# Mutating a minibinder against a Gemmatimonadota phosphatase

The target was a protein-tyrosine-phosphatase from Gemmatimonadota, and the binder a helical miniprotein of 67 residues.

Target sequence: MSGPRARVLFVCTGNTCRSPMAEAIARAELERRGWSGLEVGSAGTSAYPGQPASGGALRAAERHGLDLSAHRARPLTPELVAETDLLLAMTQSHWTQARWMGAGERAVMLTEFASGEVGAGVPDPFGGGDDEYEETFRALETLVRAALDRLAREAHATPGPASPDDPGASADPLGSEEPGKGP

Starting binder: EDLFKRYIRYLALEVIFRVLGILWEANPPKTEEEKKAYENFKKRKKEFQKEFREFEKEYEKELKKLQ

Backbone model:
Amino acid sequence: MSGPRARVLFVCTGNTCRSPMAEAIARAELERRGWSGLEVGSAGTSAYPGQPASGGALRAAERHGLDLSAHRARPLTPELVAETDLLLAMTQSHWTQARWMGAGERAVMLTEFASGEVGAGVPDPFGGGDDEYEETFRALETLVRAALDRLAREAHATPGPASPDDPGASADPLGSEEPGKGP
Amino acid sequence: EDLFKRYIRYLALEVIFRVLGILWEANPPKTEEEKKAYENFKKRKKEFQKEFREFEKEYEKELKKLQ
């Protein structure tokens, strides 16, 4: 589909562990939900082009019904950053590097976007065993689902009138008095 | 510190409104309920943008002190 799409990019260091798993989780969730306006991808701040996903990531994804065998690592580049509408960084370091590369305000930490927790990154499972990769996969699964749930909530919050829990927003949406009707 | 946390919160919301705007363009409202939701979304986005613009002026002043 050639219509408008929001481009979401998950960023970690090597693009072989965290960000490929997050991308696969997100793609599966978008398909399950029937969402067609989001396009997801991943990249690494220090990726070597063409590297496959790590064995641990491959196995963790496979245990959860996802296939990373076609994944090939790619570096985060200014060109890729320019194409991205939402960049989800795994750590503050990745967030900072993305901003230096020109992401500006479009870069946000995944944990912040999903849960509101500042400073909490997604641990790097690299060099660990299958237990570490499983723990990281489940954390990413939780965060990605929460991120998409937040988007859905904000979309559904728009369908109705201003929330009753926001008295300031219950004023006339045009920022004026009630439409000619006094109390 | 406090300012930085607020900035991050504003950035997340700005991107959420950007993504939702793209989604509304891809799936224009058809029912009266969807049209109301879209109008409400547009109003919420405008109010948010006004708040963020005001915050950015304050944040920019603090940023200059750090440069």

The site was a hydrophobic patch formed by the target's Ala6, Leu86, Val108, Phe113 and Leu151, bordered by acidic residues including Asp85, Glu105, Glu112 and Glu154. The binder's first helix lay across it, while Arg44 on its second helix made a salt bridge to target Glu154.

Every structure here, and every gain, loss or tie, was computed rather than measured. Each round mutated the best design so far, called the template.

## Round 1: Leu23Tyr

Binder Leu23, late in the first helix, rested against Gly37 in a target loop. There was reason to expect that Leu23Tyr made binding weaker. The tyrosine only grazed Gly37, the binder shifted, and its Lys5 left target Val118. The ring probably fitted this loop less well than the branched leucine, which stayed.

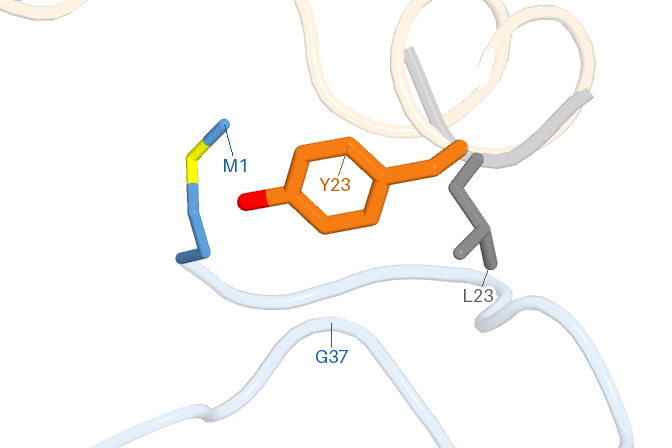
Leu23Tyr near target Met1 and Gly37, with the old binder laid onto the new pose, the old side chain gray, the new one orange and target residues blue. Only one of the repeated predictions is pictured each time, with dashes for its possible hydrogen bonds; the discussion ignores those that don't recur across predictions.

## Round 2: Ile22Trp

Next door, binder Ile22 contacted target Pro4, Arg5, Ala6 and Asp85. The Ile22Trp variant and the template were predicted to bind about equally. In a shifted pose, tryptophan traded Pro4 and Arg5 for target Leu86, and binder Val15 and Val19 reached target Phe113. Gains and losses may have cancelled, and the template was kept.

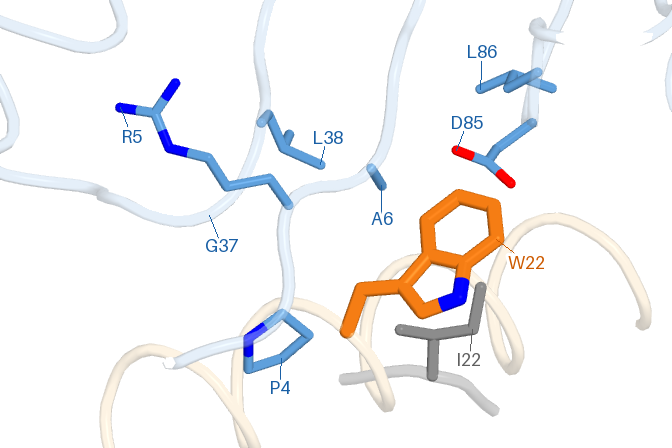
Ile22Trp among target Pro4, Arg5, Ala6, Asp85 and Leu86.

## Round 3: Phe4Leu/Ile16Thr/Ala37Gly

Binder Ile16, midway along the first helix, lay against target Phe113, Arg150, Leu151 and Glu154. Phe4 in that helix and Ala37 in the second had no steady partner. Against the template, the prediction for Phe4Leu/Ile16Thr/Ala37Gly came out worse. The variant could not be placed reliably and was dropped. A small polar threonine on a hydrophobic patch seemed the likeliest cause, though it was not tested alone.

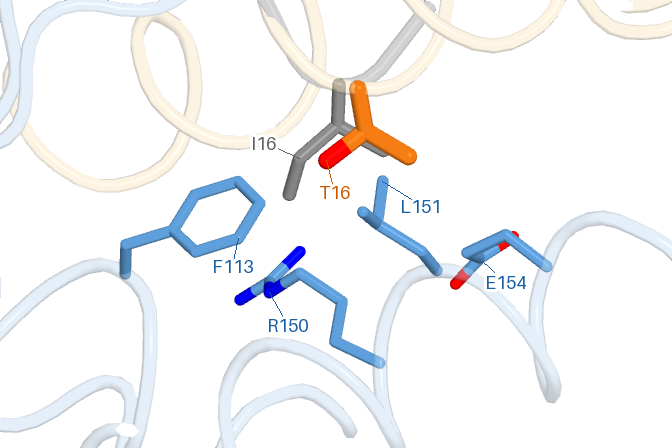
Ile16Thr with target Phe113, Arg150, Leu151 and Glu154.

## Round 4: Glu56Arg

Glu56, on the binder's second helix, sat close to another negative charge, target Glu105. Glu56Arg was expected to strengthen binding, and the variant became the template. The arginine formed a salt bridge with Glu105, presumably turning repulsion into attraction. Elsewhere, binder Tyr7 gained a hydrogen bond to the same glutamate, Arg9 paired with target Glu117, and Phe4 met target Val118.

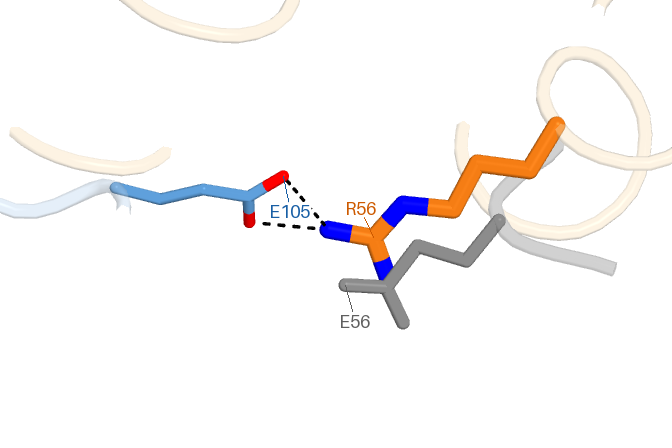
Glu56Arg beside target Glu105.

## Round 5: Val19Ala

Val19, on the binder's first helix, touched target Leu86 and Leu151. Set beside the template, the Val19Ala variant was predicted to bind far more weakly. No dependable pose emerged, and valine was retained. Alanine was probably too short to reach those leucines, leaving a gap in the middle of the interface.

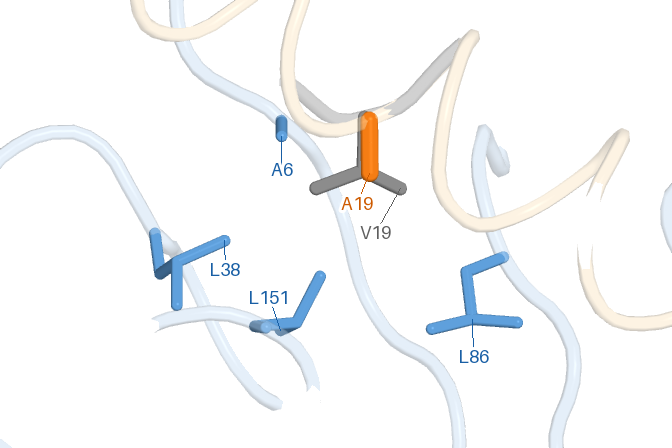
Val19Ala laid onto the earlier pose, with target Ala6, Leu38, Leu86 and Leu151.

## Round 6: Leu20Tyr

Binder Leu20 leaned on a target helix at Leu151, Glu154 and Ala155. For Leu20Tyr, the computed result was far worse than the template's. The complex was too uncertain to read contacts from, but a long, rigid ring with a polar tip may have found no room against that helix. Leucine stayed.

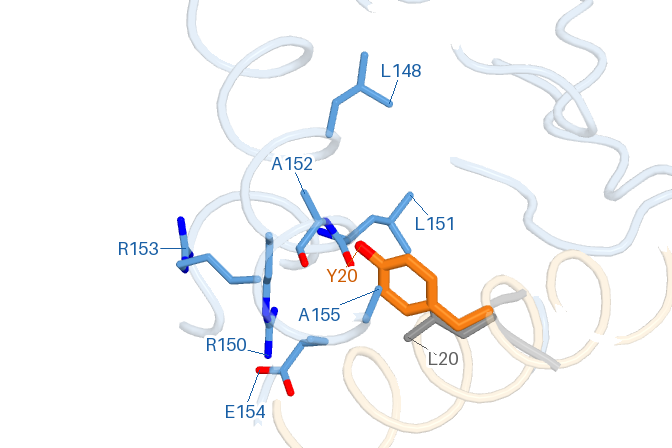
Leu20Tyr laid onto the earlier pose, near target Leu151, Glu154 and Ala155.

## Round 7: Leu23Phe

In this template, binder Leu23 contacted target Gly37 and Leu38. There was reason to expect much weaker binding from Leu23Phe, and it was not kept. Phenylalanine merely brushed target Ser36. Binder Asn27 gained a hydrogen bond to that serine, but Tyr7, Arg9 and Leu11 lost contacts at the other end of the binder's helix. Together with round 1, this suggested that the trouble was the aromatic ring rather than tyrosine's hydroxyl.

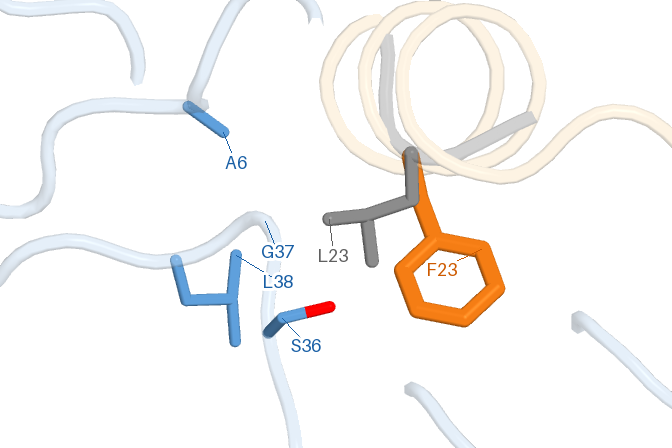
Leu23Phe with target Ala6, Ser36, Gly37 and Leu38.

## Round 8: Val19Ile

Val19Ile added a carbon where the binder met target Leu86 and Leu151. Variant and template had about the same modelled affinity, so valine remained. Isoleucine kept those partners and added target Ala6 and Asp85, while binder Ile22 lost target Pro4 and Arg5. The position apparently accepted extra bulk, at some cost to its neighbour.

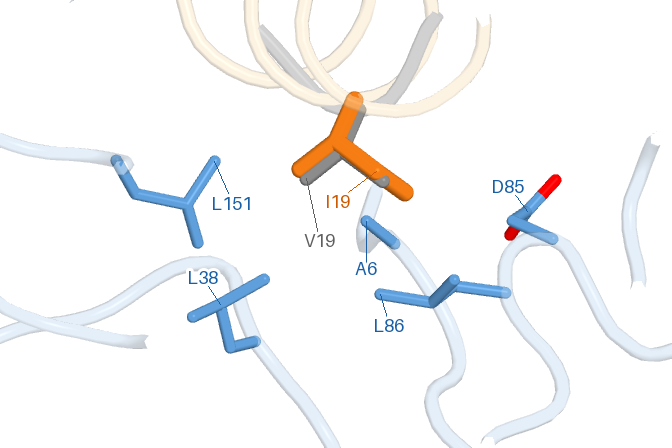
Val19Ile among target Ala6, Leu38, Asp85, Leu86 and Leu151.

## Round 9: Arg18Lys/Lys43Gln/Glu47Arg

Arg18, on the binder's first helix, lay against target Arg106. On its second helix, Lys43 skimmed target Pro159 and Glu47 had no stable contact. Arg18Lys/Lys43Gln/Glu47Arg gave a worse prediction than the template and was set aside. The new side chains made only glancing contacts, Lys18 with target Glu105. Binder Asn27 gained hydrogen bonds to target Ser36, but binder Phe4, Tyr7 and Leu11 lost interactions. Those losses may explain the decline, though no single mutation could be blamed.

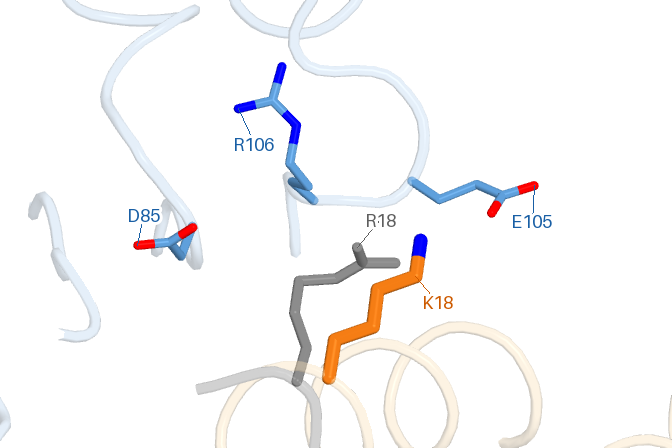
Arg18Lys near target Asp85, Glu105 and Arg106.

## Round 10: Leu11His

Leu11, on the binder's first helix, touched target Trp95, Glu105 and Val108. Leu11His was expected to make binding neither stronger nor weaker. Histidine gave up Trp95 and Val108 but hydrogen-bonded to the side chain and backbone of Glu105. Polar bonds plausibly made up for the lost packing, and the template stood.

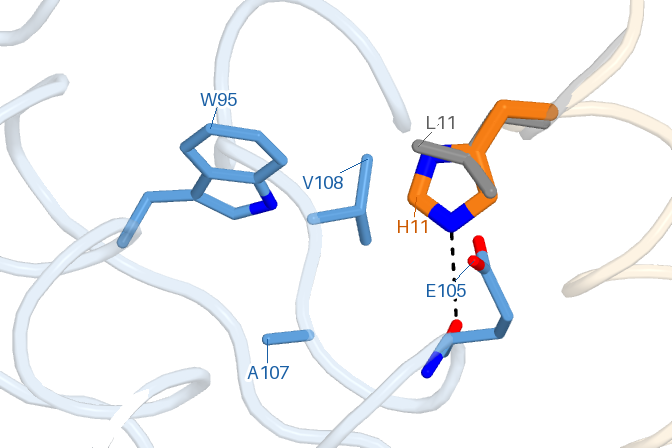
Leu11His with target Trp95, Glu105 and Val108, the old binder laid onto the new pose.

## Round 11: Ile22Val

Binder Ile22 still spanned target Pro4, Arg5, Ala6 and Asp85. Of the Ile22Val variant and the template, the variant was the weaker predicted binder. Valine held only Ala6, and the salt bridge from binder Arg9 to target Glu117 disappeared. In this pose the shorter side chain seemed to lack reach, so isoleucine stayed.

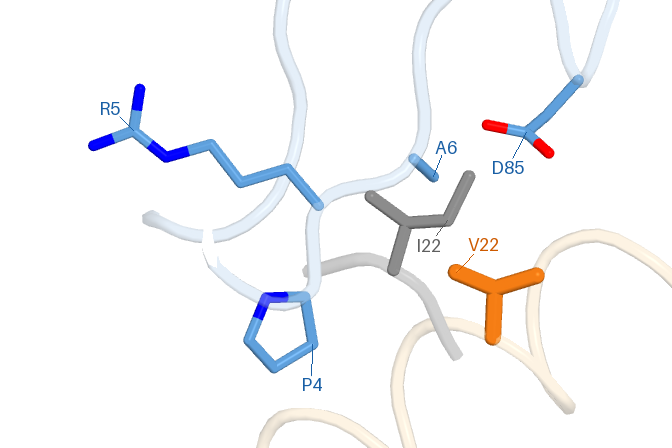
Ile22Val beside target Pro4, Arg5, Ala6 and Asp85.

## Round 12: Leu13Trp

Leu13, on the binder's first helix, scarcely reached target Arg150 and Glu154. With Leu13Trp, the prediction improved on the template, and the mutation was carried forward. Tryptophan settled against Glu154, its broad ring probably covering surface that leucine could not. Binder Tyr7 and Arg18 also gained packing with target Arg99 and Asp85 respectively, although binder Phe4, Arg9 and Leu11 lost contacts.

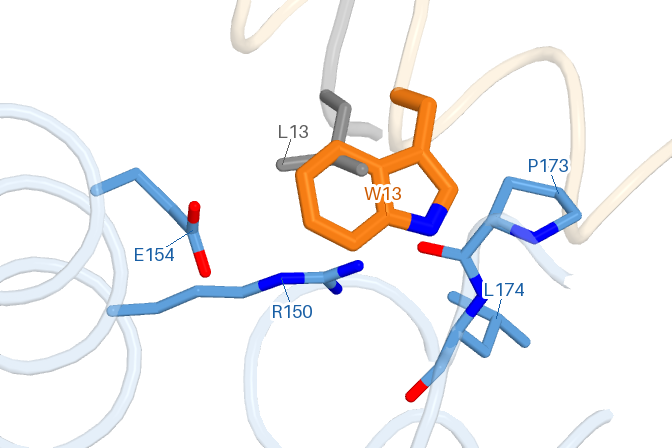
Leu13Trp with target Arg150, Glu154, Pro173 and Leu174.

## Round 13: Ala12Arg/Arg18Lys/Glu51Asn

On the binder's first helix, Ala12 touched target Phe113, and Arg18 lay against target Asp85 and the like-charged Arg106. Glu51, on its second helix, had no steady partner. There was reason to expect that Ala12Arg/Arg18Lys/Glu51Asn made binding stronger, and the variant became the template.

The pose shifted. Arg12 formed salt bridges with target Glu105 and Glu112, Lys18 paired with target Asp85, and Asn51 just brushed target Gly168. Binder Leu20 and Leu23 gained packing against target Leu151, while Phe4 and Tyr7 let go of target Trp95 and Arg99. Better charge pairing with the acidic border was a plausible cause, but the credit belonged to the whole set, especially as Arg18Lys had also appeared in the losing combination of round 9.

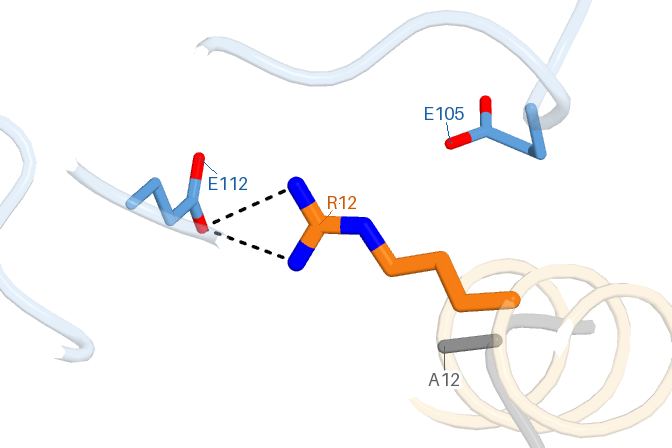
Ala12Arg with target Glu105 and Glu112, the old binder laid onto the new pose.

## Round 14: Ile22Val

Binder Ile22 now rested on target Pro4, Arg5 and Ala6. The Ile22Val variant and the template were predicted to bind about equally, and the template was kept. Valine held all those partners and added target Gly37, though binder Val19 lost target Ala6 and Asn40 lost target Thr158. The shifted pose may have removed the need for reach seen in round 11.

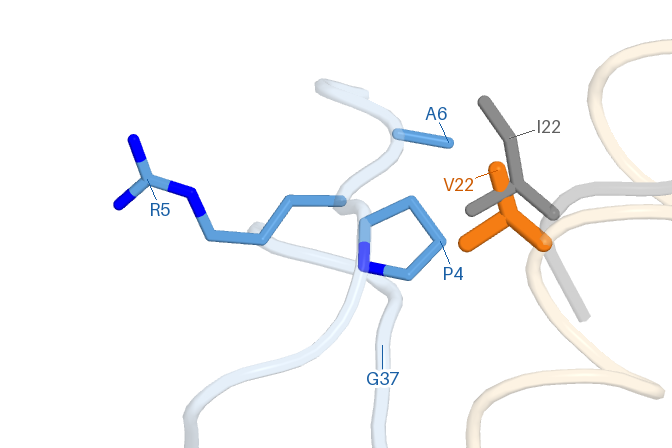
Ile22Val near target Pro4, Arg5, Ala6 and Gly37.

## Round 15: Ile16Leu

Binder Ile16 sat against target Phe113. For Ile16Leu, the computed result roughly matched the template's. Leucine contacted target Glu154 instead, and binder Val19 lost target Leu151. Similar size and hydrophobicity probably made the exchange tolerable, but it was not adopted.

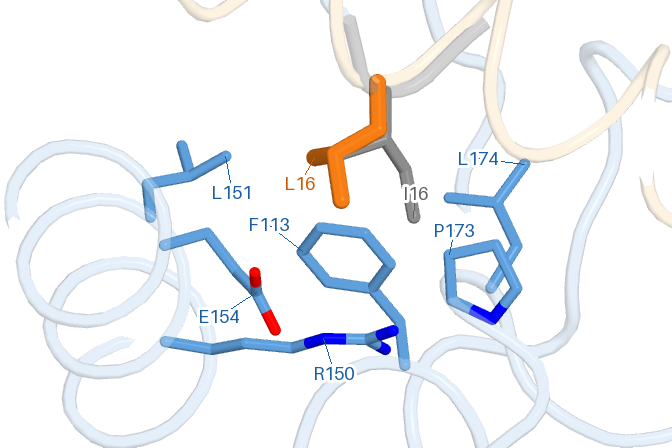
Ile16Leu among target Phe113, Arg150, Leu151 and Glu154.

## What this target wants from a binder

The best design came from round 13. It carried Ala12Arg/Leu13Trp/Arg18Lys/Glu51Asn/Glu56Arg and was predicted to be far better than the start, with a confidently modelled interface.

Final binder: EDLFKRYIRYLRWEVIFKVLGILWEANPPKTEEEKKAYENFKKRKKEFQKNFREFRKEYEKELKKLQ

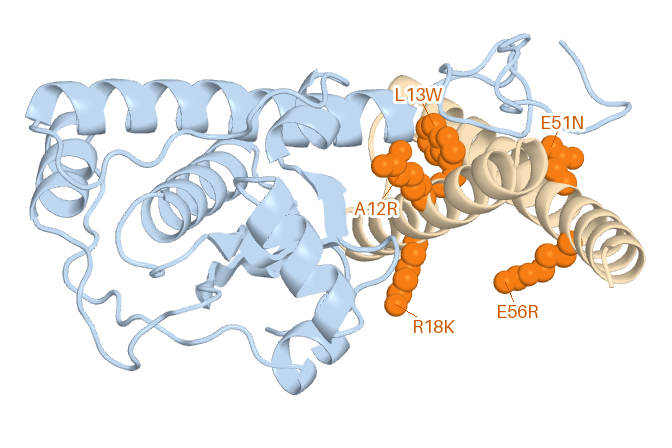
The final complex, with the target pale blue, the binder pale orange and side chains that differ from the start as orange spheres.

The predictions favored a stripe of medium-sized aliphatic side chains at binder positions 16, 19, 20 and 23, covering target Phe113, Leu151 and their surroundings. Position 16 accepted isoleucine or leucine, and 19 valine or isoleucine. Position 22 tolerated tryptophan, whereas valine sufficed only in the later pose. Beside the stripe, a large ring was favored at 13, where tryptophan finally lay against target Glu154, Asp165 and Pro167. Binder Arg44, never mutated, also paired with Glu154 in the final model.

Near the acidic border, the predictions favored positive charge, with binder Arg12 facing target Glu105 and Glu112 and Lys18 facing target Asp85, although these arrived together. Arginine was also preferred to glutamate at 56, even though its salt bridge was absent from the final contacts.

They disfavored aromatic rings at binder positions 20 and 23, alanine at 19 and, less certainly, a polar residue at 16.